Mutating a nanobody against a pyridoxamine 5'-phosphate oxidase family protein

The target, from a Peptococcaceae bacterium: MEKAQAIATAEEILQRVSTLVLATIGENGFPNARTMRKHAMNKSLETIYFTTETGSRKTKELTNNNKVCVHYYETGEKGHMCIFLEGEALVTRDKSVREKLWTETSLRRYPQGVDDPNYTVIIVKPQKLRLAMGKDSFEFSL

The starting nanobody: QVQLQESGGGLVQPGGSLRLSCAASGTLADLILLGWYRQAPGKERELVASIDSSGRTNYAESVEGRFTISRDNVKNTLYLQMNSLKPEDTAMYYCRDFLGISWGQGTQVTVSS

This is the structural model for those sequences.
């Protein structure tokens, strides 16, 4: 599988899934993982955005060690395909970033609007793509 | 695209201080997330400090309380003040726009007696 084809495949699956897994490094050295809603602007592997709660465990973990893995998958007639994005993440409450990600449905999670004190953004910069399908595995630097 | 150039590295004794500078060729204020990274020989680059456009900062545990990141949008310069330097701080230091795609040449910091 060529790199451009693997990226296109991973981006197509990204646009179809509703949730992603975000894995972080915990204080005790164990990995922590949780499901995250896929924000609609996440269409490219260049940058992945998440919205989350201010002061959550995951945001504290990212302050200590910003290495992450983003995982998502799709199961269909062609079988089970797993995508893994290794990279770095930063946590921010920058207003321009909050405004960029704000949508009509954001009020359900952030009832005080774009300035809701609980509204925090995680920005992920992927550095490696791994695509696994059955016994086959492909790995690319991004 | 804004180009960033590091300077201010050098040789210093343990316990000493250095201030690194990062000069921008464009408008630094337009960059949302900026960081200082370091890379010791044989290791991967690591983020040591970051600052967003509102001035909020974050630090790696290994440097917290000793290093201070700051930005001066008038002088178009990002700084890293490094105090209480240790031999393990020896590395090539880089400044970077987090969302950017290129790395500069870096500036060498060497901490030894």
């Amino acid at each position: 599988m060529e790199k451009a084809q693997a990226i296109a495949t991973a981006e197509e699956i990204l646009q179809r899934v509703s949730t992603l897994v975000l894995a972080t490094i915990g204080e005790n050295g164990f990995p922590n993982a949780r499901t995250m809603r896929k924000h609609a602007m996440n269409k490219s592997l260049e940058t992945i955005y998440f919205t989350t709660e201010t002061g959550s465990r995951k945001t504290k973990e990212l302050t200590n060690n910003n290495k992450v893995c983003v995982h998502y998958y799709e199961t269909g007639e062609k079988g089970h395909m797993c995508i893994f994005l290794e990279g770095e993440a930063l946590v921010t409450r920058d207003k321009s970033v909050r405004e960029k990600l704000w949508t009509e449905t954001s009020l359900r999670r952030y009832p005080q609007g774009v300035d809701d004190p609980n509204y925090t953004v995680i920005i992920v910069k992927p550095q490696k793509l791994r695509l696994a399908m059955g016994k086959d595995s492909f790995e690319f630097s991004l | 695209q804004v180009q960033l150039q590091e300077s201010g590295g050098g040789l210093v004794q343990p316990g000493g201080s250095l201030r690194l500078s990062c000069a921008a060729s464009g408008t630094l204020a337009d960059l949302i997330l900026l960081g200082w990274y370091r890379q010791a020989p044989g290791k991967e680059r690591e983020l040591v400090a970051s600052i967003d456009s509102s001035g909020r900062t974050n630090y790696a545990e290994s440097v917290e309380g000793r290093f201070t990141i700051s930005r001066d949008n008038v002088k178009n310069t990002l700084y890293l003040q490094m105090n209480s330097l240790k031999p393990e701080d020896t590395a090539m230091y880089y400044c970077r726009d987090f969302l950017g795609i290129s790395w500069g040449q870096g500036t060498q910091v060497t901490v030894s007696s």

The site centered on a target strand, E88 to T92, and the loop after it. The nanobody's CDR1 rested I32 against target D94 and V97, and L33 against target L90 and T92. In CDR2, D52 and S53 hydrogen-bonded to target T92 and D94, respectively, while F98 of CDR3 lay across target E88, A89, L90, I123 and K125.

Numbering is sequential along each chain, not by an antibody scheme. All structures were computed, so every effect on binding is a prediction rather than a measurement.

1. S to D at position 54 was favored by the calculation and kept. The serine had no stable contact, whereas the aspartate hydrogen-bonded to the backbone of target K95 and, through its own backbone, to target D94. Binder D52 and S53 also gained contacts with D94. Together, these apparently outweighed bringing two negative charges close.

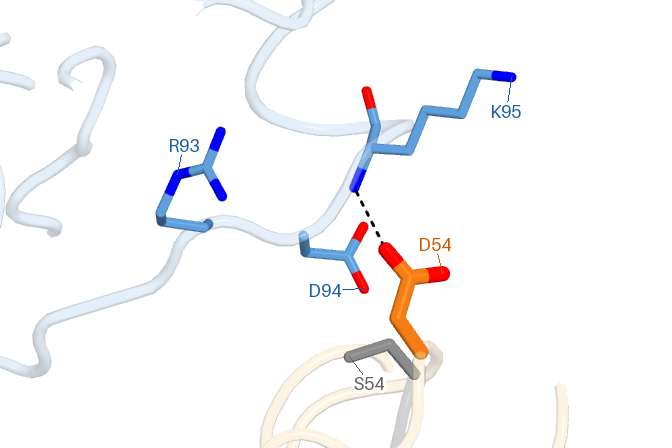
S to D at position 54, with the old side chain gray, the new one orange, and target R93, D94 and K95 blue. The close-ups each come from a single predicted structure, whose polar contacts are dashed; the text counts only contacts that most of the models share.

2. D to R at position 54 was far inferior by the score, so D54 stayed. The variant could not be placed reliably on the target. A positive charge near target D94 sounds attractive, but the long arginine probably could not reproduce the aspartate's bond to the target backbone.

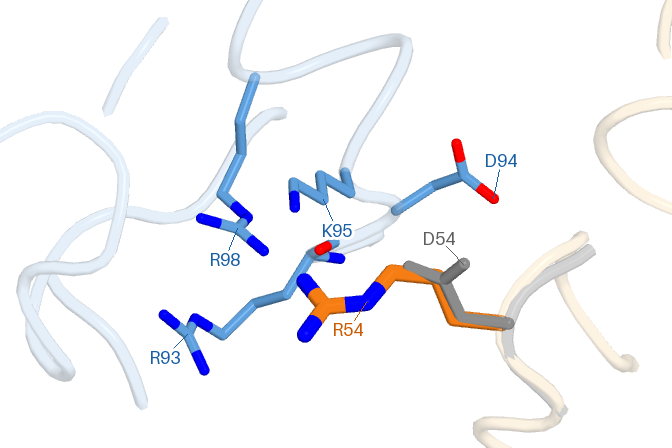
D to R at position 54, laid onto the earlier pose beside target R93, D94, K95 and R98.

3. R to E at position 96, with F to K at position 98, made the modelled interaction much weaker and left no dependable pose. Binder R96 had formed a salt bridge with target E88, and F98 had covered the patch around target L90 and I123. Either reversing the charge or replacing the ring with a charged chain could have been responsible.

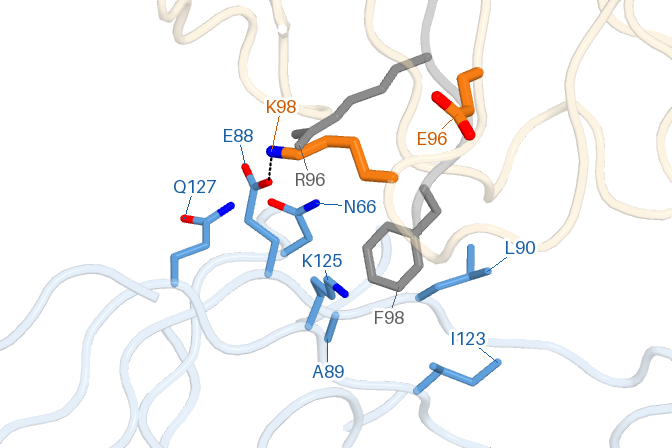
R to E at position 96 and F to K at position 98, near target E88, L90, I123 and K125.

4. T to A at position 57 and I to T at position 101 were together superior by the score, and both were carried forward. Neither position touched the target consistently, before or after, and binder R56 stopped packing against target R93. The contacts do not explain this gain.

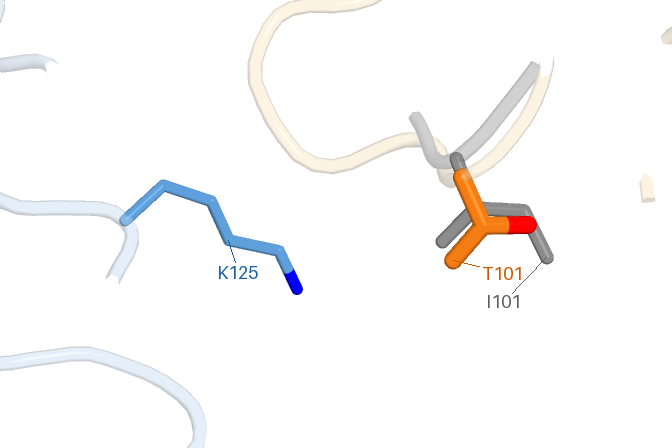
I to T at position 101, near target K125.

5. D to F at position 52, with Y to F at position 59, was strongly disfavored by the calculation, and no reliable pose emerged. Binder Y59 had only grazed target T63, while D52 had hydrogen-bonded to target T92. Phenylalanine's side chain cannot make that bond, so position 52 is the likelier cause.

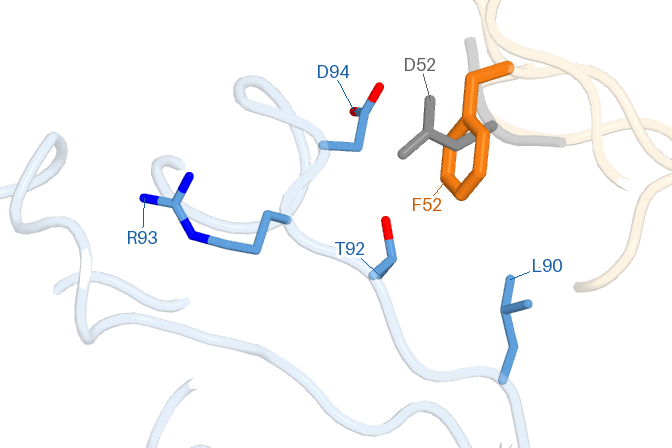
D to F at position 52, among target L90, T92, R93 and D94.

6. R to Y at position 56 strengthened the modelled interaction and joined the best design so far. The arginine had sat near another positive charge, target R93. Tyrosine instead lay along target V91, T92 and R93, plausibly trading repulsion for packing. Binder D52 gained hydrogen bonds to the target backbone at R93 and D94, although binder S53 and D54 lost their backbone bonds to D94.

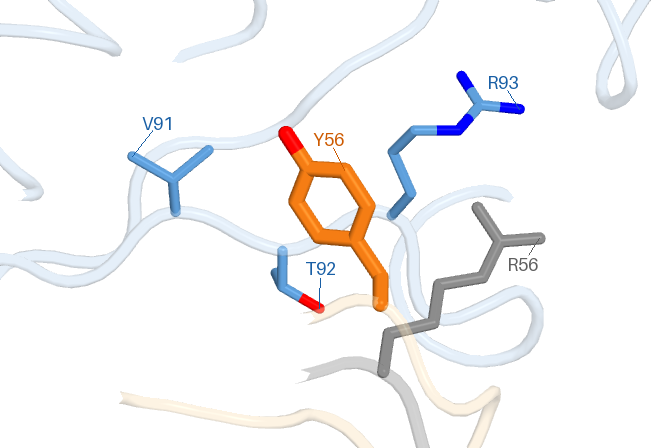
R to Y at position 56, beside target V91, T92 and R93.

7. Y to L at position 56, paired with L to Y at position 99, was inferior by the score. The new Y99 packed against target I123 and made a backbone hydrogen bond to target K125, but L56 only brushed target R93. Losing the broad contact of the ring at 56 may have cost more than CDR3 gained.

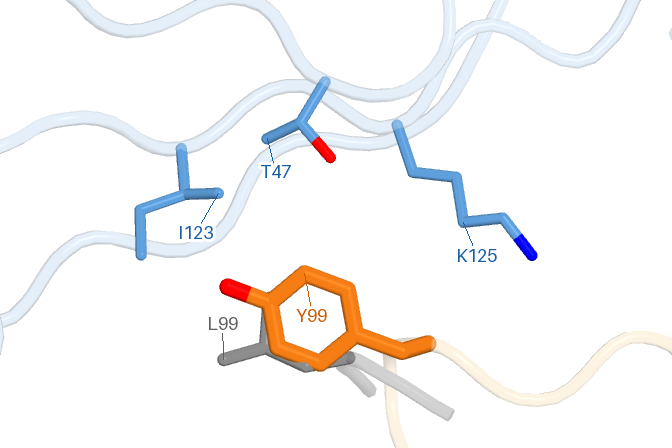
L to Y at position 99, near target T47, I123 and K125.

8. With D to H at position 52 and F to V at position 98, the modelled interaction became much weaker and the pose uncertain. Binder D52 had held target T92 to D94 through hydrogen bonds, and valine offers much less surface than F98 had spread over the target's strands. The two effects cannot be separated here.

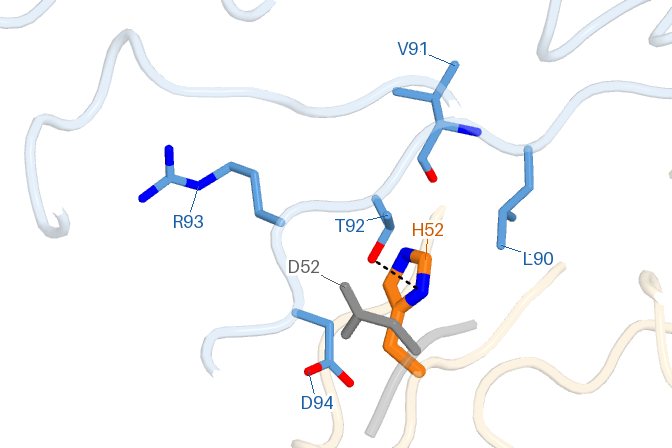
D to H at position 52, beside target L90 through D94.

9. I to L at position 32 left the score about level and was not kept. Leucine retained the contact with target D94 and added target V97, while binder L33 shifted from target T92 to I123. These similar hydrophobic side chains seemed to serve equally well.

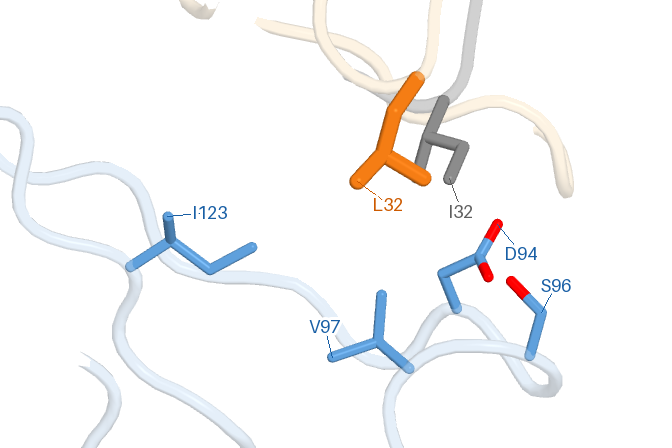
I to L at position 32, near target D94, S96, V97 and I123.

10. D to Y at position 54 and Y to A at position 56 were disfavored as a pair. Y54 packed against target D94 and K95 but lacked the aspartate's hydrogen bond to the K95 backbone, and A56 gave up the contact with target V91 to R93. A ring at 54 apparently could not make up for those losses.

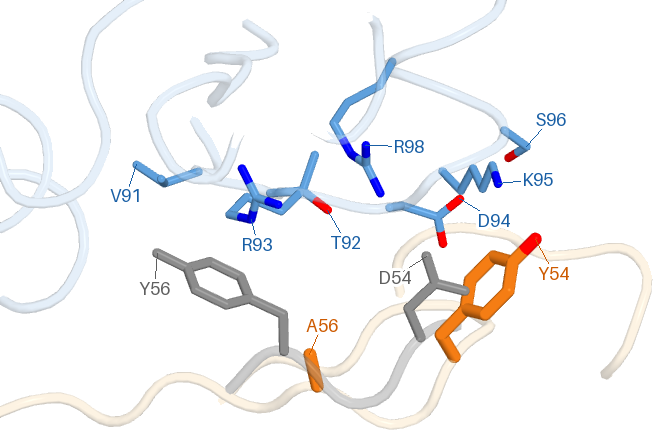
D to Y at position 54 and Y to A at position 56, along target V91 through S96.

11. D to N at position 52 was far inferior by the score, with no trustworthy pose. Asparagine is nearly the size of aspartate, but it is neutral and replaces one hydrogen-bond acceptor with a donor. This lone mutation suggests that the bonds to target T92 and the backbone of R93 and D94 depended on the carboxylate itself.

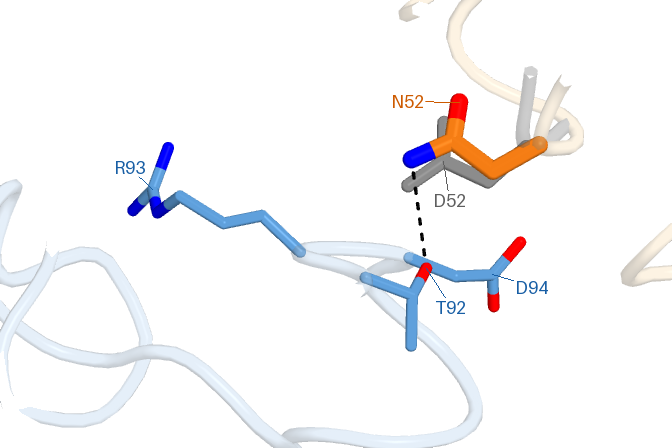
D to N at position 52, beside target T92, R93 and D94.

12. I to E at position 32, with Y to P at position 59, weakened the modelled interaction. Where isoleucine had packed against target D94, glutamate brought a like charge close. Position 59 still only skimmed target T63, though proline might have strained the binder's backbone. Binder Y37 also lost hydrogen bonds to target N66 and E88.

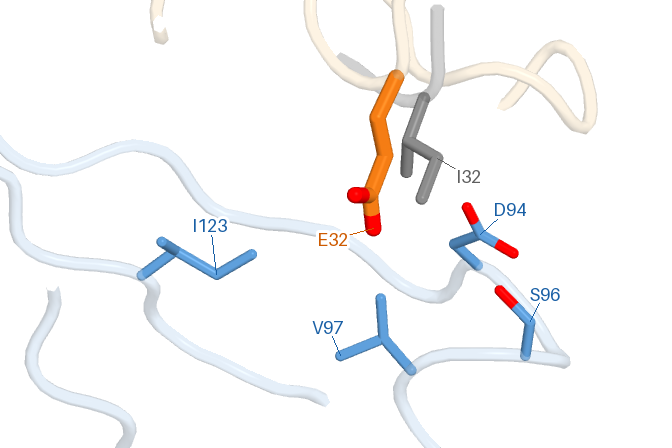
I to E at position 32, near target D94, S96, V97 and I123.

13. D to L at position 52 was heavily disfavored, and the calculation found no convincing placement. Leucine's side chain cannot hydrogen-bond to target T92 or the adjoining backbone, and hydrophobic bulk appeared to be no substitute.

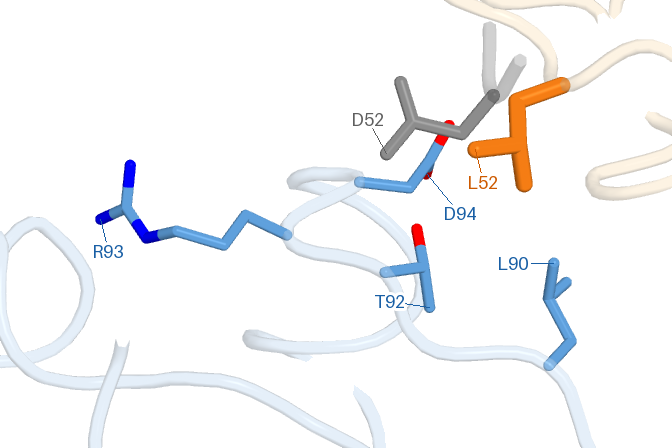
D to L at position 52, among target L90, T92, R93 and D94.

14. L to Y at position 33, combined with D to L at position 52, gave a much weaker modelled interaction and no reliable pose. Binder L33 had rested on target L90 and T92. Because L52 alone had already produced a similar result, this step says little about tyrosine at 33.

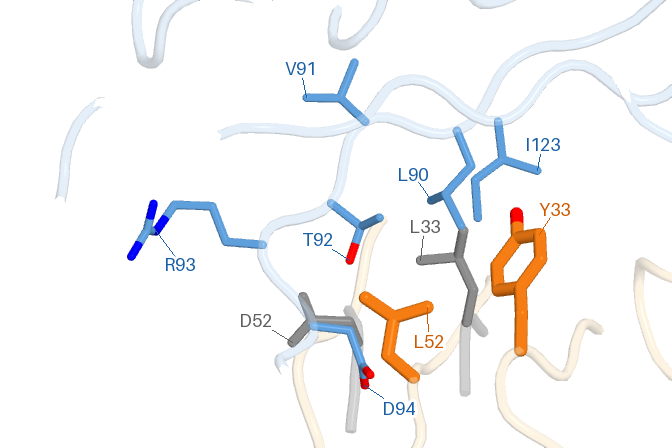
L to Y at position 33 and D to L at position 52, near target L90 through D94 and I123.

15. L to T at position 33 and S to G at position 53 proved far inferior by the score. T33 kept target L90 but lost T92, and G53 bonded to target D94 only through its backbone. Binder Y37 lost its bonds to target N66 and E88. Reduced packing and a more flexible loop may both have contributed.

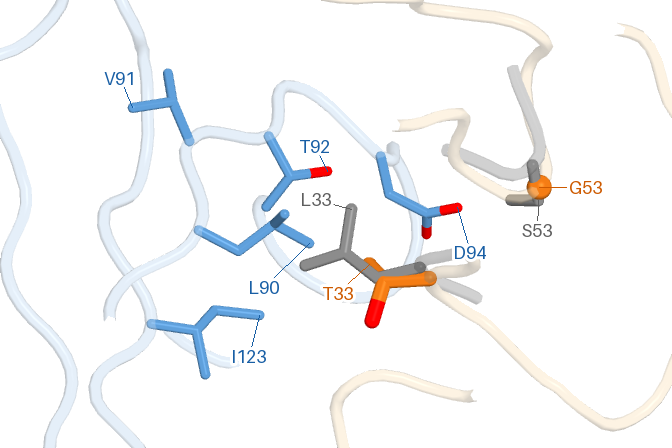
L to T at position 33 and S to G at position 53, near target L90, T92 and D94.

16. S to R at position 53, with G to R at position 55, was favored by the calculation, and both entered the best design so far. Serine's hydrogen bond to target D94 gave way to a salt bridge, and R53 also hydrogen-bonded to target S96. R55 found no lasting contact. The contacts point toward position 53, but neither mutation was tried alone.

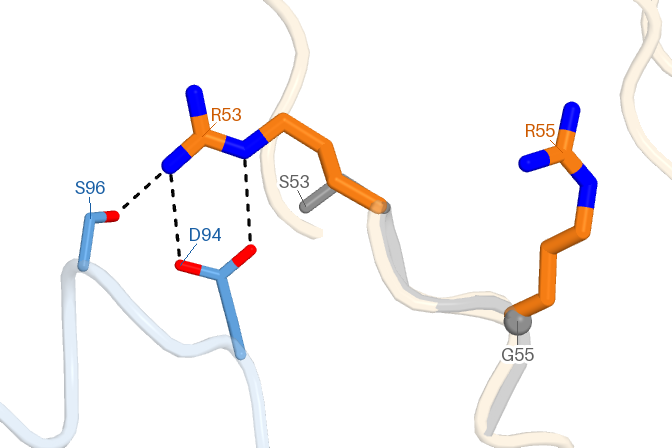
S to R at position 53 and G to R at position 55, with target D94 and S96.

17. I to L at position 32, tried on this newer design, left the modelled interaction essentially unchanged, so I32 stayed. Both side chains packed against target D94 and V97. Binder Y37 lost its hydrogen bond to target E88 without an evident net cost.

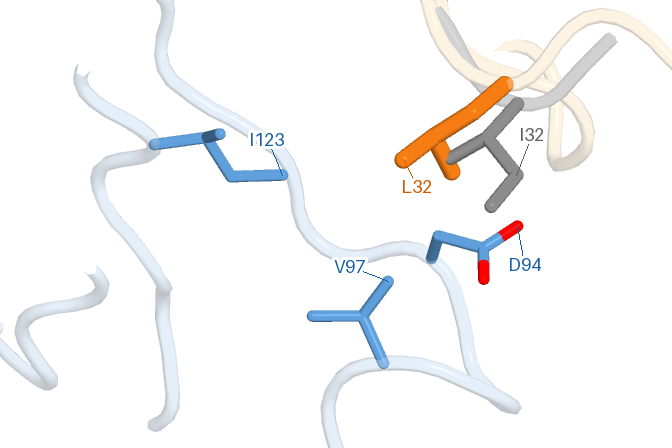
I to L at position 32, beside target D94, V97 and I123.

The best design overall came from step 16 and was far superior to the start by the score. It carried the new residues R53, D54, R55, Y56, A57 and T101, and its interface was predicted with confidence.

The final sequence: QVQLQESGGGLVQPGGSLRLSCAASGTLADLILLGWYRQAPGKERELVASIDRDRYANYAESVEGRFTISRDNVKNTLYLQMNSLKPEDTAMYYCRDFLGTSWGQGTQVTVSS

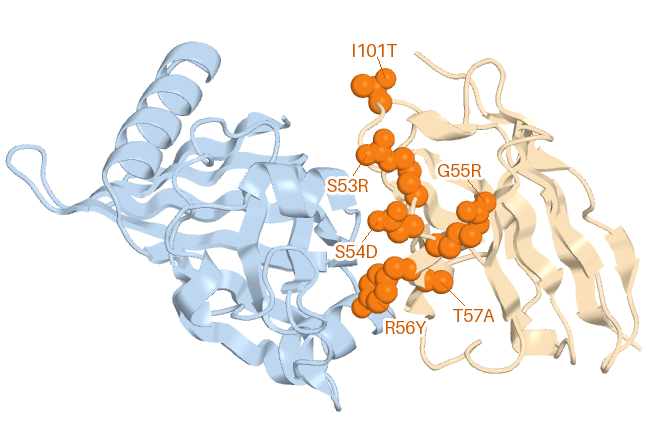
The final complex, with the target pale blue, the binder pale orange, and side chains that differ from the start as orange spheres.

Against this target, the predictions favor a CDR2 closely matched to target V91 through S96. The clearest preference is for aspartate at binder position 52, hydrogen-bonding to target T92 and the loop backbone. Around it, they favor aspartate at 54 to reach the backbone of target K95, and tyrosine at 56 to cover target V91 to R93. Arginine at 53 pairs with target D94, though it was favored only in the company of R55.

The rest of the modelled interface relies on hydrophobic binder residues: isoleucine or leucine at 32, leucine at 33, and phenylalanine at 98 over target L90 and I123. Binder R96 adds a salt bridge to target E88. The evidence for positions 33, 96 and 98 comes only from paired mutations.

The predictions argue against replacing binder D52, even with asparagine, and against arginine at 54. More tentatively, they discourage an acid at 32 or 96 and the loss of the ring at 56 or 98. Charge alone is a poor guide near target D94, where binder aspartates seem welcome if they can hydrogen-bond to the target's backbone.